Substitutions in a minibinder against a sigma-70 family factor

The target is an RNA polymerase sigma factor of the sigma-70 family from Bacillota, possibly a single domain of it. The site is a largely helical surface where nonpolar side chains lie among charged ones.

Target sequence: MENQFYQMYLDELSEIPECTNEEMESLLNSLPNEEAVKRLTEGSLAYVVREAAKYAGNDVEISDLVQEGNMALLLVLKNYASHPVVGDDAVSYFNQLRERAVHMAMEAVTEEQKQSEQTAEKLTASVNVLNVVMTKLAEELGREPNLSEIAAKMQMSEDEVQAVMKEAINAVAVDRSEAAQKEDEALENQ

Starting binder, 65 residues: MTERERQIRILEEALEEARRSGNKRMERWALVLLDFIGIFPGAEPMMTMFIRRMEEFIEEERRRR

Every structure here is computed, and every effect comes from a model's assessment of the predicted interface, with nothing measured.

The binder's second helix initially lies across the target's Met71, Leu74 and Leu75, with Asp64 and Glu68 at one end and Lys78 at the other. A loop passes the target's Val37 and leads into the third helix, which reaches Tyr9 and Leu45. Each variant is made from, and compared with, the best design so far, called the template.

With isoleucine in place of the binder's Val32 and glutamine in place of Ile39, predicted binding is stronger. Ile32 meets the same target residues as valine did, Met71, Leu74 and Leu75, and may fill the space more fully. Gln39 still rests against the target's Lys78, a plausible neighbor for an amide. Neither substitution can be credited alone, and both enter the template.

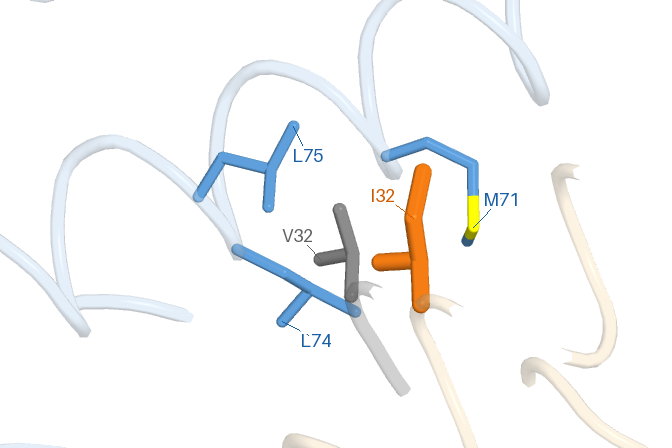
Isoleucine in place of Val32 beside Met71, Leu74 and Leu75, with the old side chain gray, the new one orange and target residues blue. Dashes in these pictures mark polar contacts in a single prediction; the text counts only contacts that most of the models share.

Glutamine in place of the binder's Trp29 leaves predicted binding about the same. The tryptophan covers the target's Asp64, Gln67, Glu68 and Met71 and hydrogen-bonds to Glu68. Glutamine gives up Asp64 but adds a hydrogen bond to Gln67, which may compensate for the missing ring. The template keeps Trp29.

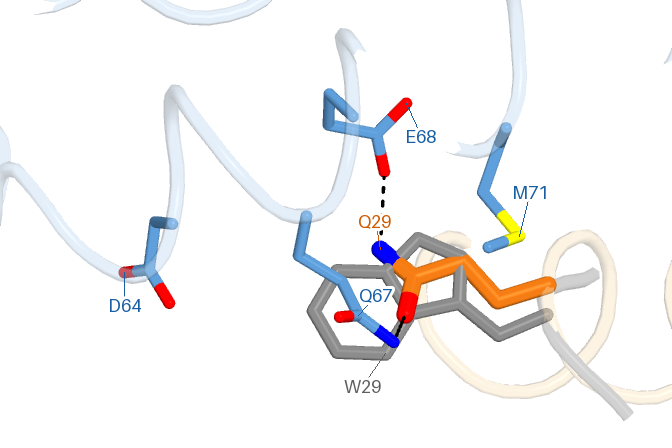
Glutamine in place of Trp29, with the target's Asp64, Gln67, Glu68 and Met71.

Valine in place of the binder's Leu33 makes predicted binding weaker. Both side chains touch the target's Met71, but in the third helix Met49 loses the target's Ile16, and Phe50 loses Thr41 and Leu45. The cost may lie in how that helix sits in this template, which retains Leu33.

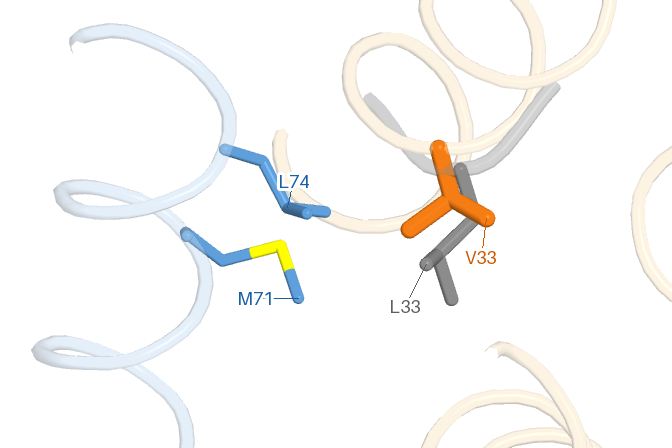
Valine in place of Leu33, with the target's Met71 and Leu74.

Predicted binding is far weaker with tryptophan in place of the binder's Leu33 and asparagine in place of Met49. The model cannot place this variant reliably, so its contacts are unknown. A large ring could crowd the target's Met71, while a short amide is an unlikely match for Tyr9, Ile16 and Leu45, which the methionine touches. Either or both could be responsible.

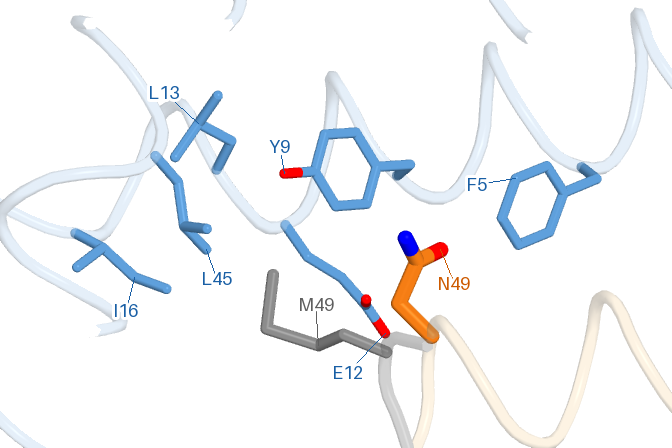
Asparagine in place of Met49, laid onto the earlier design's pose near the target's Tyr9, Ile16 and Leu45.

Lysine in place of the binder's Arg28, together with arginine in place of Gln39, also gives much weaker predicted binding. Again no dependable arrangement emerges. Lysine might reproduce Arg28's salt bridge to the target's Glu68 poorly, and Arg39 would bring positive charge toward the target's Lys78, but the effects cannot be separated.

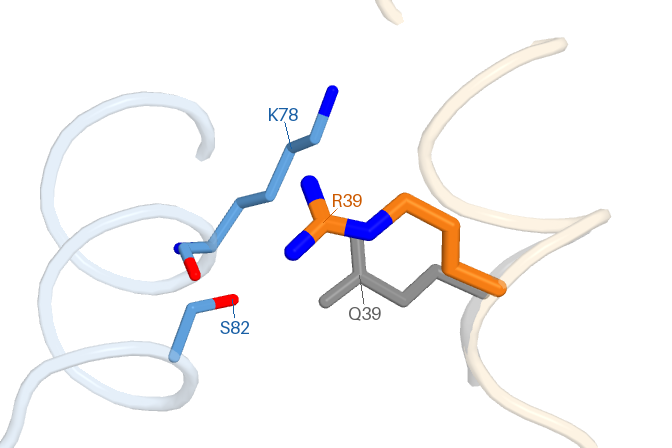
Arginine in place of Gln39, laid onto the earlier design's pose beside the target's Lys78 and Ser82.

Arginine in place of the binder's Trp29 has no clear effect on predicted binding. It forms salt bridges with the target's Asp64 and Glu68, hydrogen-bonds to Gln67 and still reaches Met71. The charge suits this acidic patch, yet apparently only makes up for what the ring supplied, so Trp29 stays.

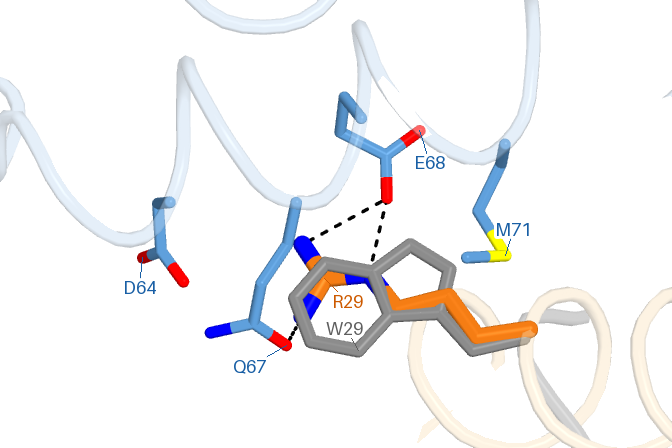
Arginine in place of Trp29, with the target's Asp64, Gln67, Glu68 and Met71.

With glutamine in place of the binder's Glu59, predicted binding is essentially unchanged. Neither residue makes lasting contact with the target. The binder's loop picks up contacts with the target's Glu34 and Lys38, without evident benefit, and the substitution is not kept.

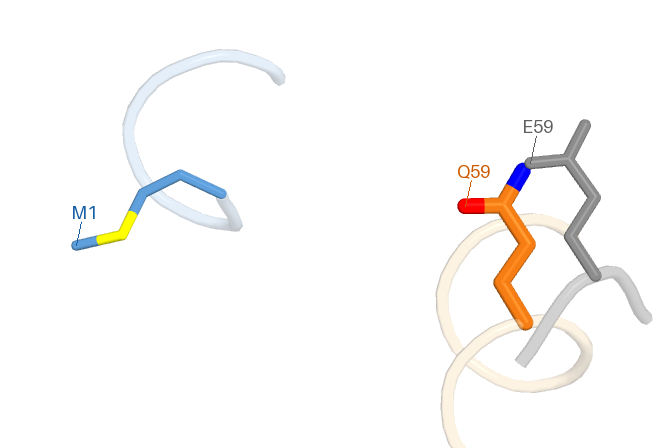
Glutamine in place of Glu59, with the target's Met1.

Asparagine in place of the binder's Gln39 makes little difference to predicted binding. The shorter amide only grazes the target's Glu34 and Lys78, suggesting that glutamine's closer contact with Lys78 contributes little. Gln39 remains.

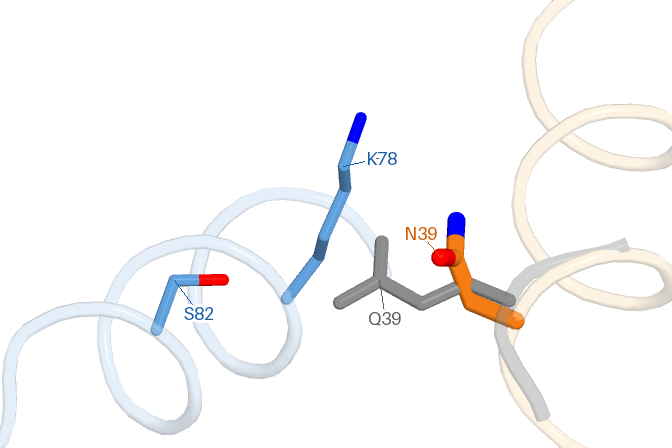
Asparagine in place of Gln39, with the target's Lys78 and Ser82.

Leucine in place of the binder's Phe40 leaves predicted binding far weaker. The ring spans the target's Val37, Lys78 and Ala81, whereas leucine meets only Leu74. The binder moves, with Asp35 losing the target's Lys78 and Phe36 losing Val37. A broad aromatic side chain seems to hold this end of the interface in position.

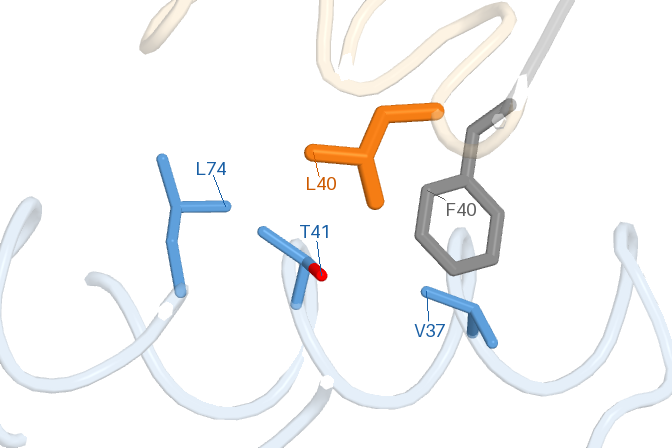
Leucine in place of Phe40 near the target's Val37, Thr41 and Leu74, with the old binder laid onto the new pose.

Predicted binding becomes much weaker with alanine in place of the binder's Arg53. Both residues merely brush the target's Gln67, so direct contacts do not explain the result. The binder's Phe50 does lose the target's Thr41 and Leu45, and Arg53 forms a salt bridge with Asp64 in the starting model, so the arginine may help position its helix.

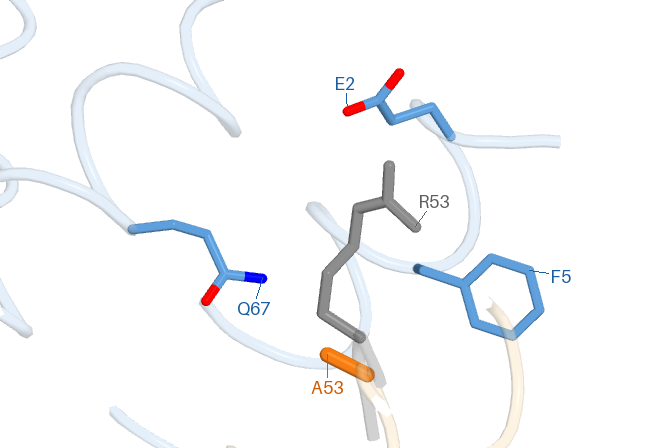
Alanine in place of Arg53, with the target's Glu2, Phe5 and Gln67.

Serine in place of the binder's Ala43 gives stronger predicted binding. Alanine has no persistent partner, but serine lies against the target's Lys38, and the backbone of the binder's Pro41 and Gly42 now hydrogen-bonds to that lysine. The small polar residue may settle the loop, although a similar Gly42 bond brought no gain in the Gln59 variant. Ser43 joins the template.

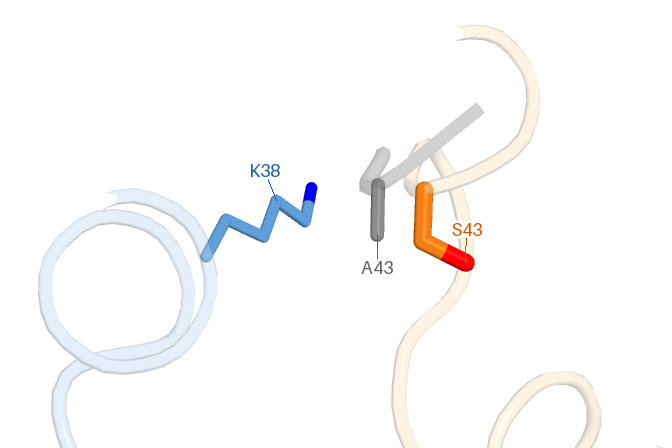
Serine in place of Ala43, with the target's Lys38.

With leucine in place of the binder's Ile32, predicted binding is far weaker. Leucine touches the same Met71, Leu74 and Leu75 on the target, yet the loop's backbone bonds to Lys38 disappear. Since the two side chains are equal in size, shape probably matters: isoleucine, like the original valine, branches close to the backbone.

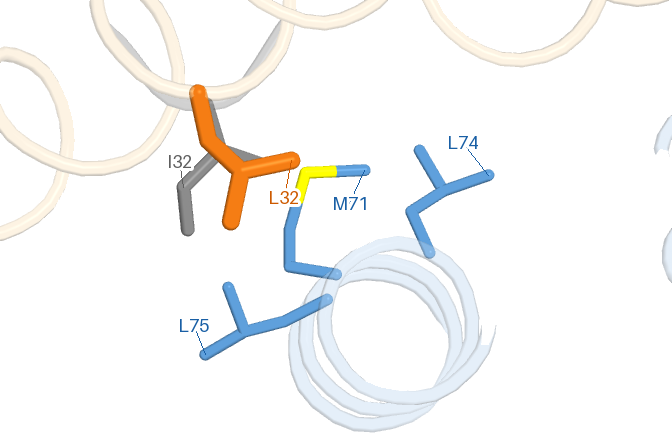
Leucine in place of Ile32, with the target's Met71, Leu74 and Leu75.

Lysine in place of the binder's Met49 makes predicted binding much weaker. Methionine reaches the target's Tyr9, Glu12, Leu13, Ile16 and Leu45, while lysine retains only Tyr9, and the loop again loses its bonds to Lys38. A charged tip is probably unwelcome in this mostly nonpolar patch, despite the nearby glutamate.

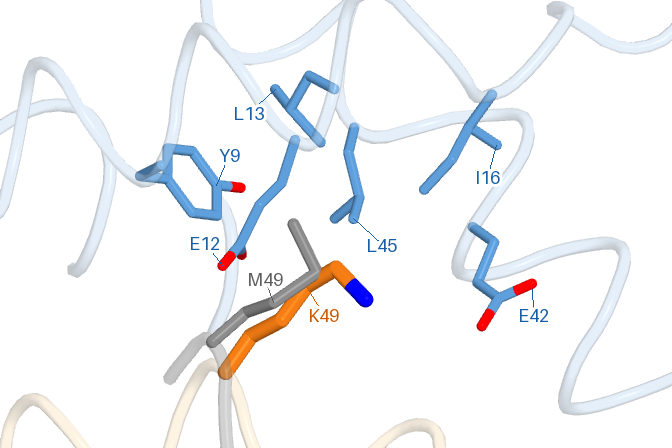
Lysine in place of Met49, with the target's Tyr9, Glu12, Leu13, Ile16 and Leu45.

Predicted binding is weaker with arginine in place of the binder's Pro41. The backbone hydrogen bond to the target's Lys38 gives way to a glancing contact, and the binder repositions, drawing Trp29 off the target's Asp64 and Ile32 off Leu74. Both a more flexible loop and repulsion from the lysine are plausible causes.

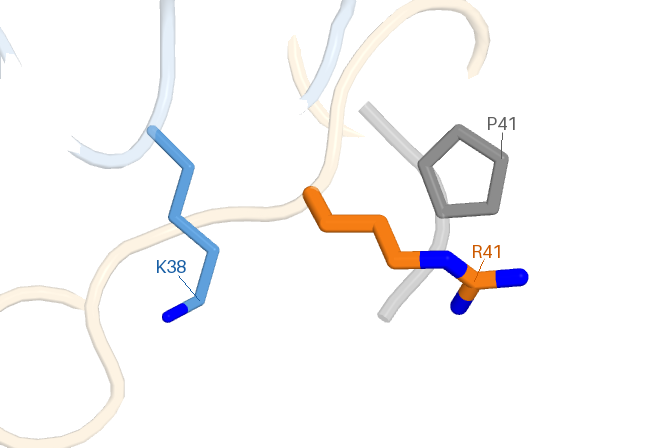
Arginine in place of Pro41 near the target's Lys38, with the old binder laid onto the new pose.

Valine in place of the binder's Leu33, now alongside Ser43, makes predicted binding stronger. Valine still touches the target's Met71, but the binder settles differently. The loop trades its backbone bonds to Lys38 for close contacts: Phe40 with the target's Ala81, Pro41 with Lys38 and Ser43 with Thr41. Only Ser43 distinguishes this template from the one in which valine was unfavorable, so the smaller side chain appears to help in combination with that loop. Val33 is carried forward.

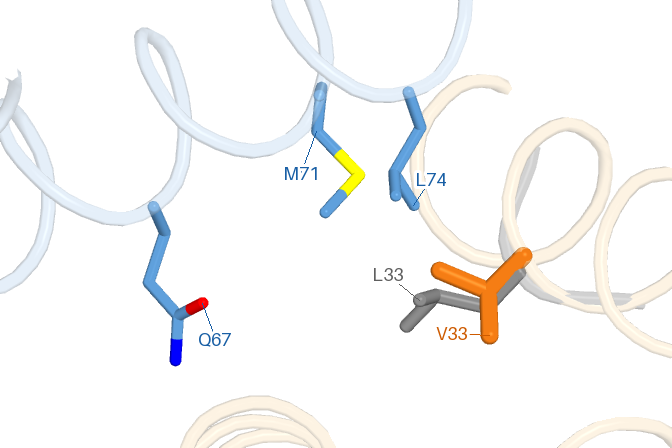
Valine in place of Leu33, with the target's Gln67, Met71 and Leu74.

Serine in place of the binder's Pro45 results in far weaker predicted binding. Proline sits against the target's Tyr9 and Glu12, whereas serine hydrogen-bonds to Lys38 in a displaced binder. Pro41 loses the target's Glu34 and Lys38, and Ser43 loses Thr41. Proline's rigidity at the start of the third helix may be what keeps the loop seated.

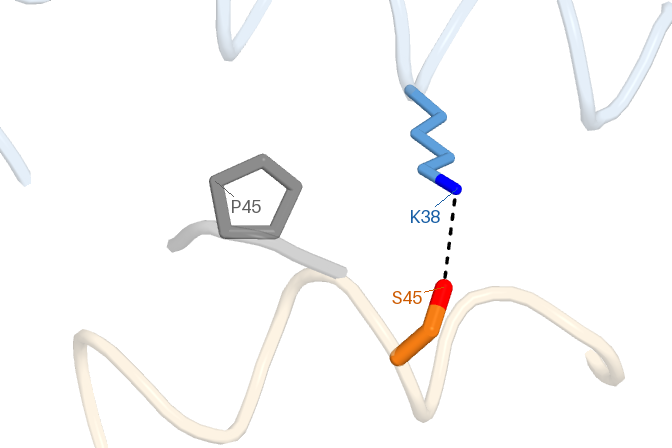
Serine in place of Pro45 near the target's Lys38, with the old binder laid onto the new pose.

With tyrosine in place of the binder's Val33, predicted binding is much weaker. Tyrosine keeps the target's Met71, adds Leu74 and hydrogen-bonds to Gln67, but the binder shifts and its loop loses contacts with Glu34, Lys38 and Thr41. The bulky ring seems to gain locally at the expense of the wider fit.

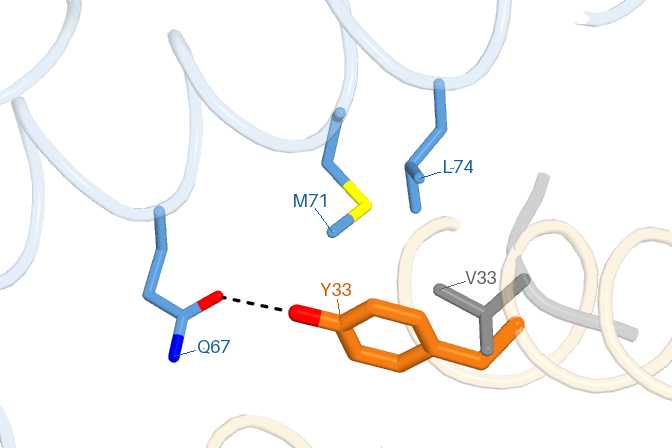
Tyrosine in place of Val33, with the target's Gln67, Met71 and Leu74.

Aspartate in place of the binder's Trp29 and lysine in place of Met49 together leave predicted binding far weaker. Asp29 puts negative charge beside the target's Glu68, where tryptophan made a hydrogen bond. Lys49 keeps Tyr9 but loses methionine's contact and backbone bond with Gln67, and the binder moves. Lys49 alone was costly in an earlier template, so aspartate's share is uncertain.

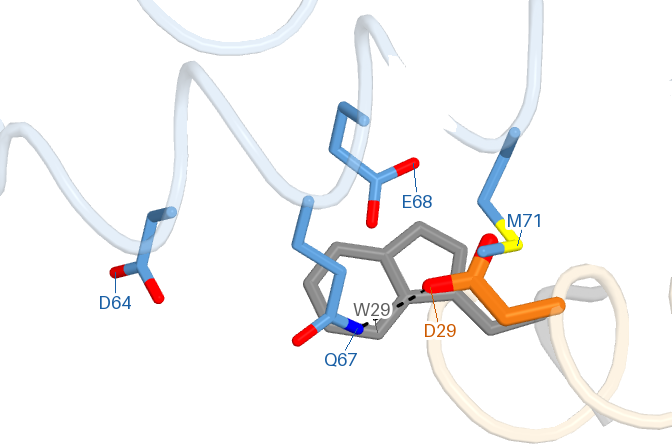
Aspartate in place of Trp29, with the target's Asp64, Gln67, Glu68 and Met71.

The best design overall carries Ile32, Val33, Gln39 and Ser43. Its predicted binding is far stronger than that of the starting binder, and its interface is modelled with confidence.

Final sequence: MTERERQIRILEEALEEARRSGNKRMERWALIVLDFIGQFPGSEPMMTMFIRRMEEFIEEERRRR

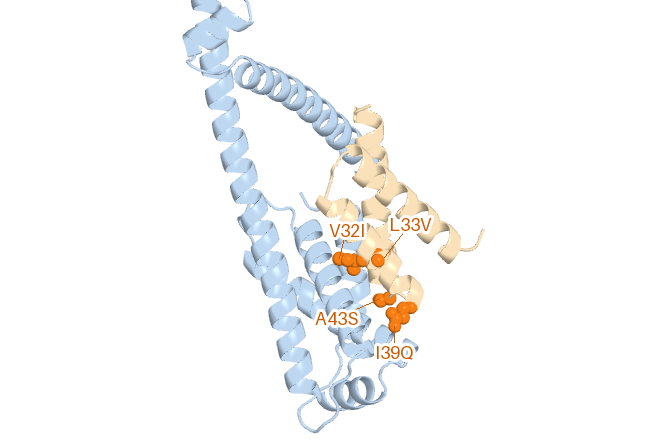
The whole final complex, with the target pale blue, the binder pale orange and side chains that differ from the start as orange spheres.

The predictions favor a closely fitted nonpolar center over the target's Met71, Leu74 and Leu75, with isoleucine at binder position 32 and valine at 33, the latter only when serine occupies 43. They favor phenylalanine at 40 over the target's Val37, Lys78 and Ala81, prolines at 41 and 45, and methionine at 49 beside the target's Tyr9. The binder's Phe36, Met46 and Phe50 complete this surface, though none was varied.

At the acidic edge, the favored design pairs its Arg25, Arg28 and Arg53 with the target's Glu112, Glu68 and Asp64, respectively, while its Asp35 meets Lys78 at the other end. Binder position 29 accepts tryptophan, glutamine or arginine, all able to donate a hydrogen bond to Glu68, and position 39 accepts either amide. The predictions argue against leucine at 32 or 40, a bulky ring at 33, lysine at 49, alanine at 53 and replacing either proline with the residues tried. Like charges near the target's Lys38, Glu68 or Lys78 also warrant caution, although that evidence is mixed with other changes.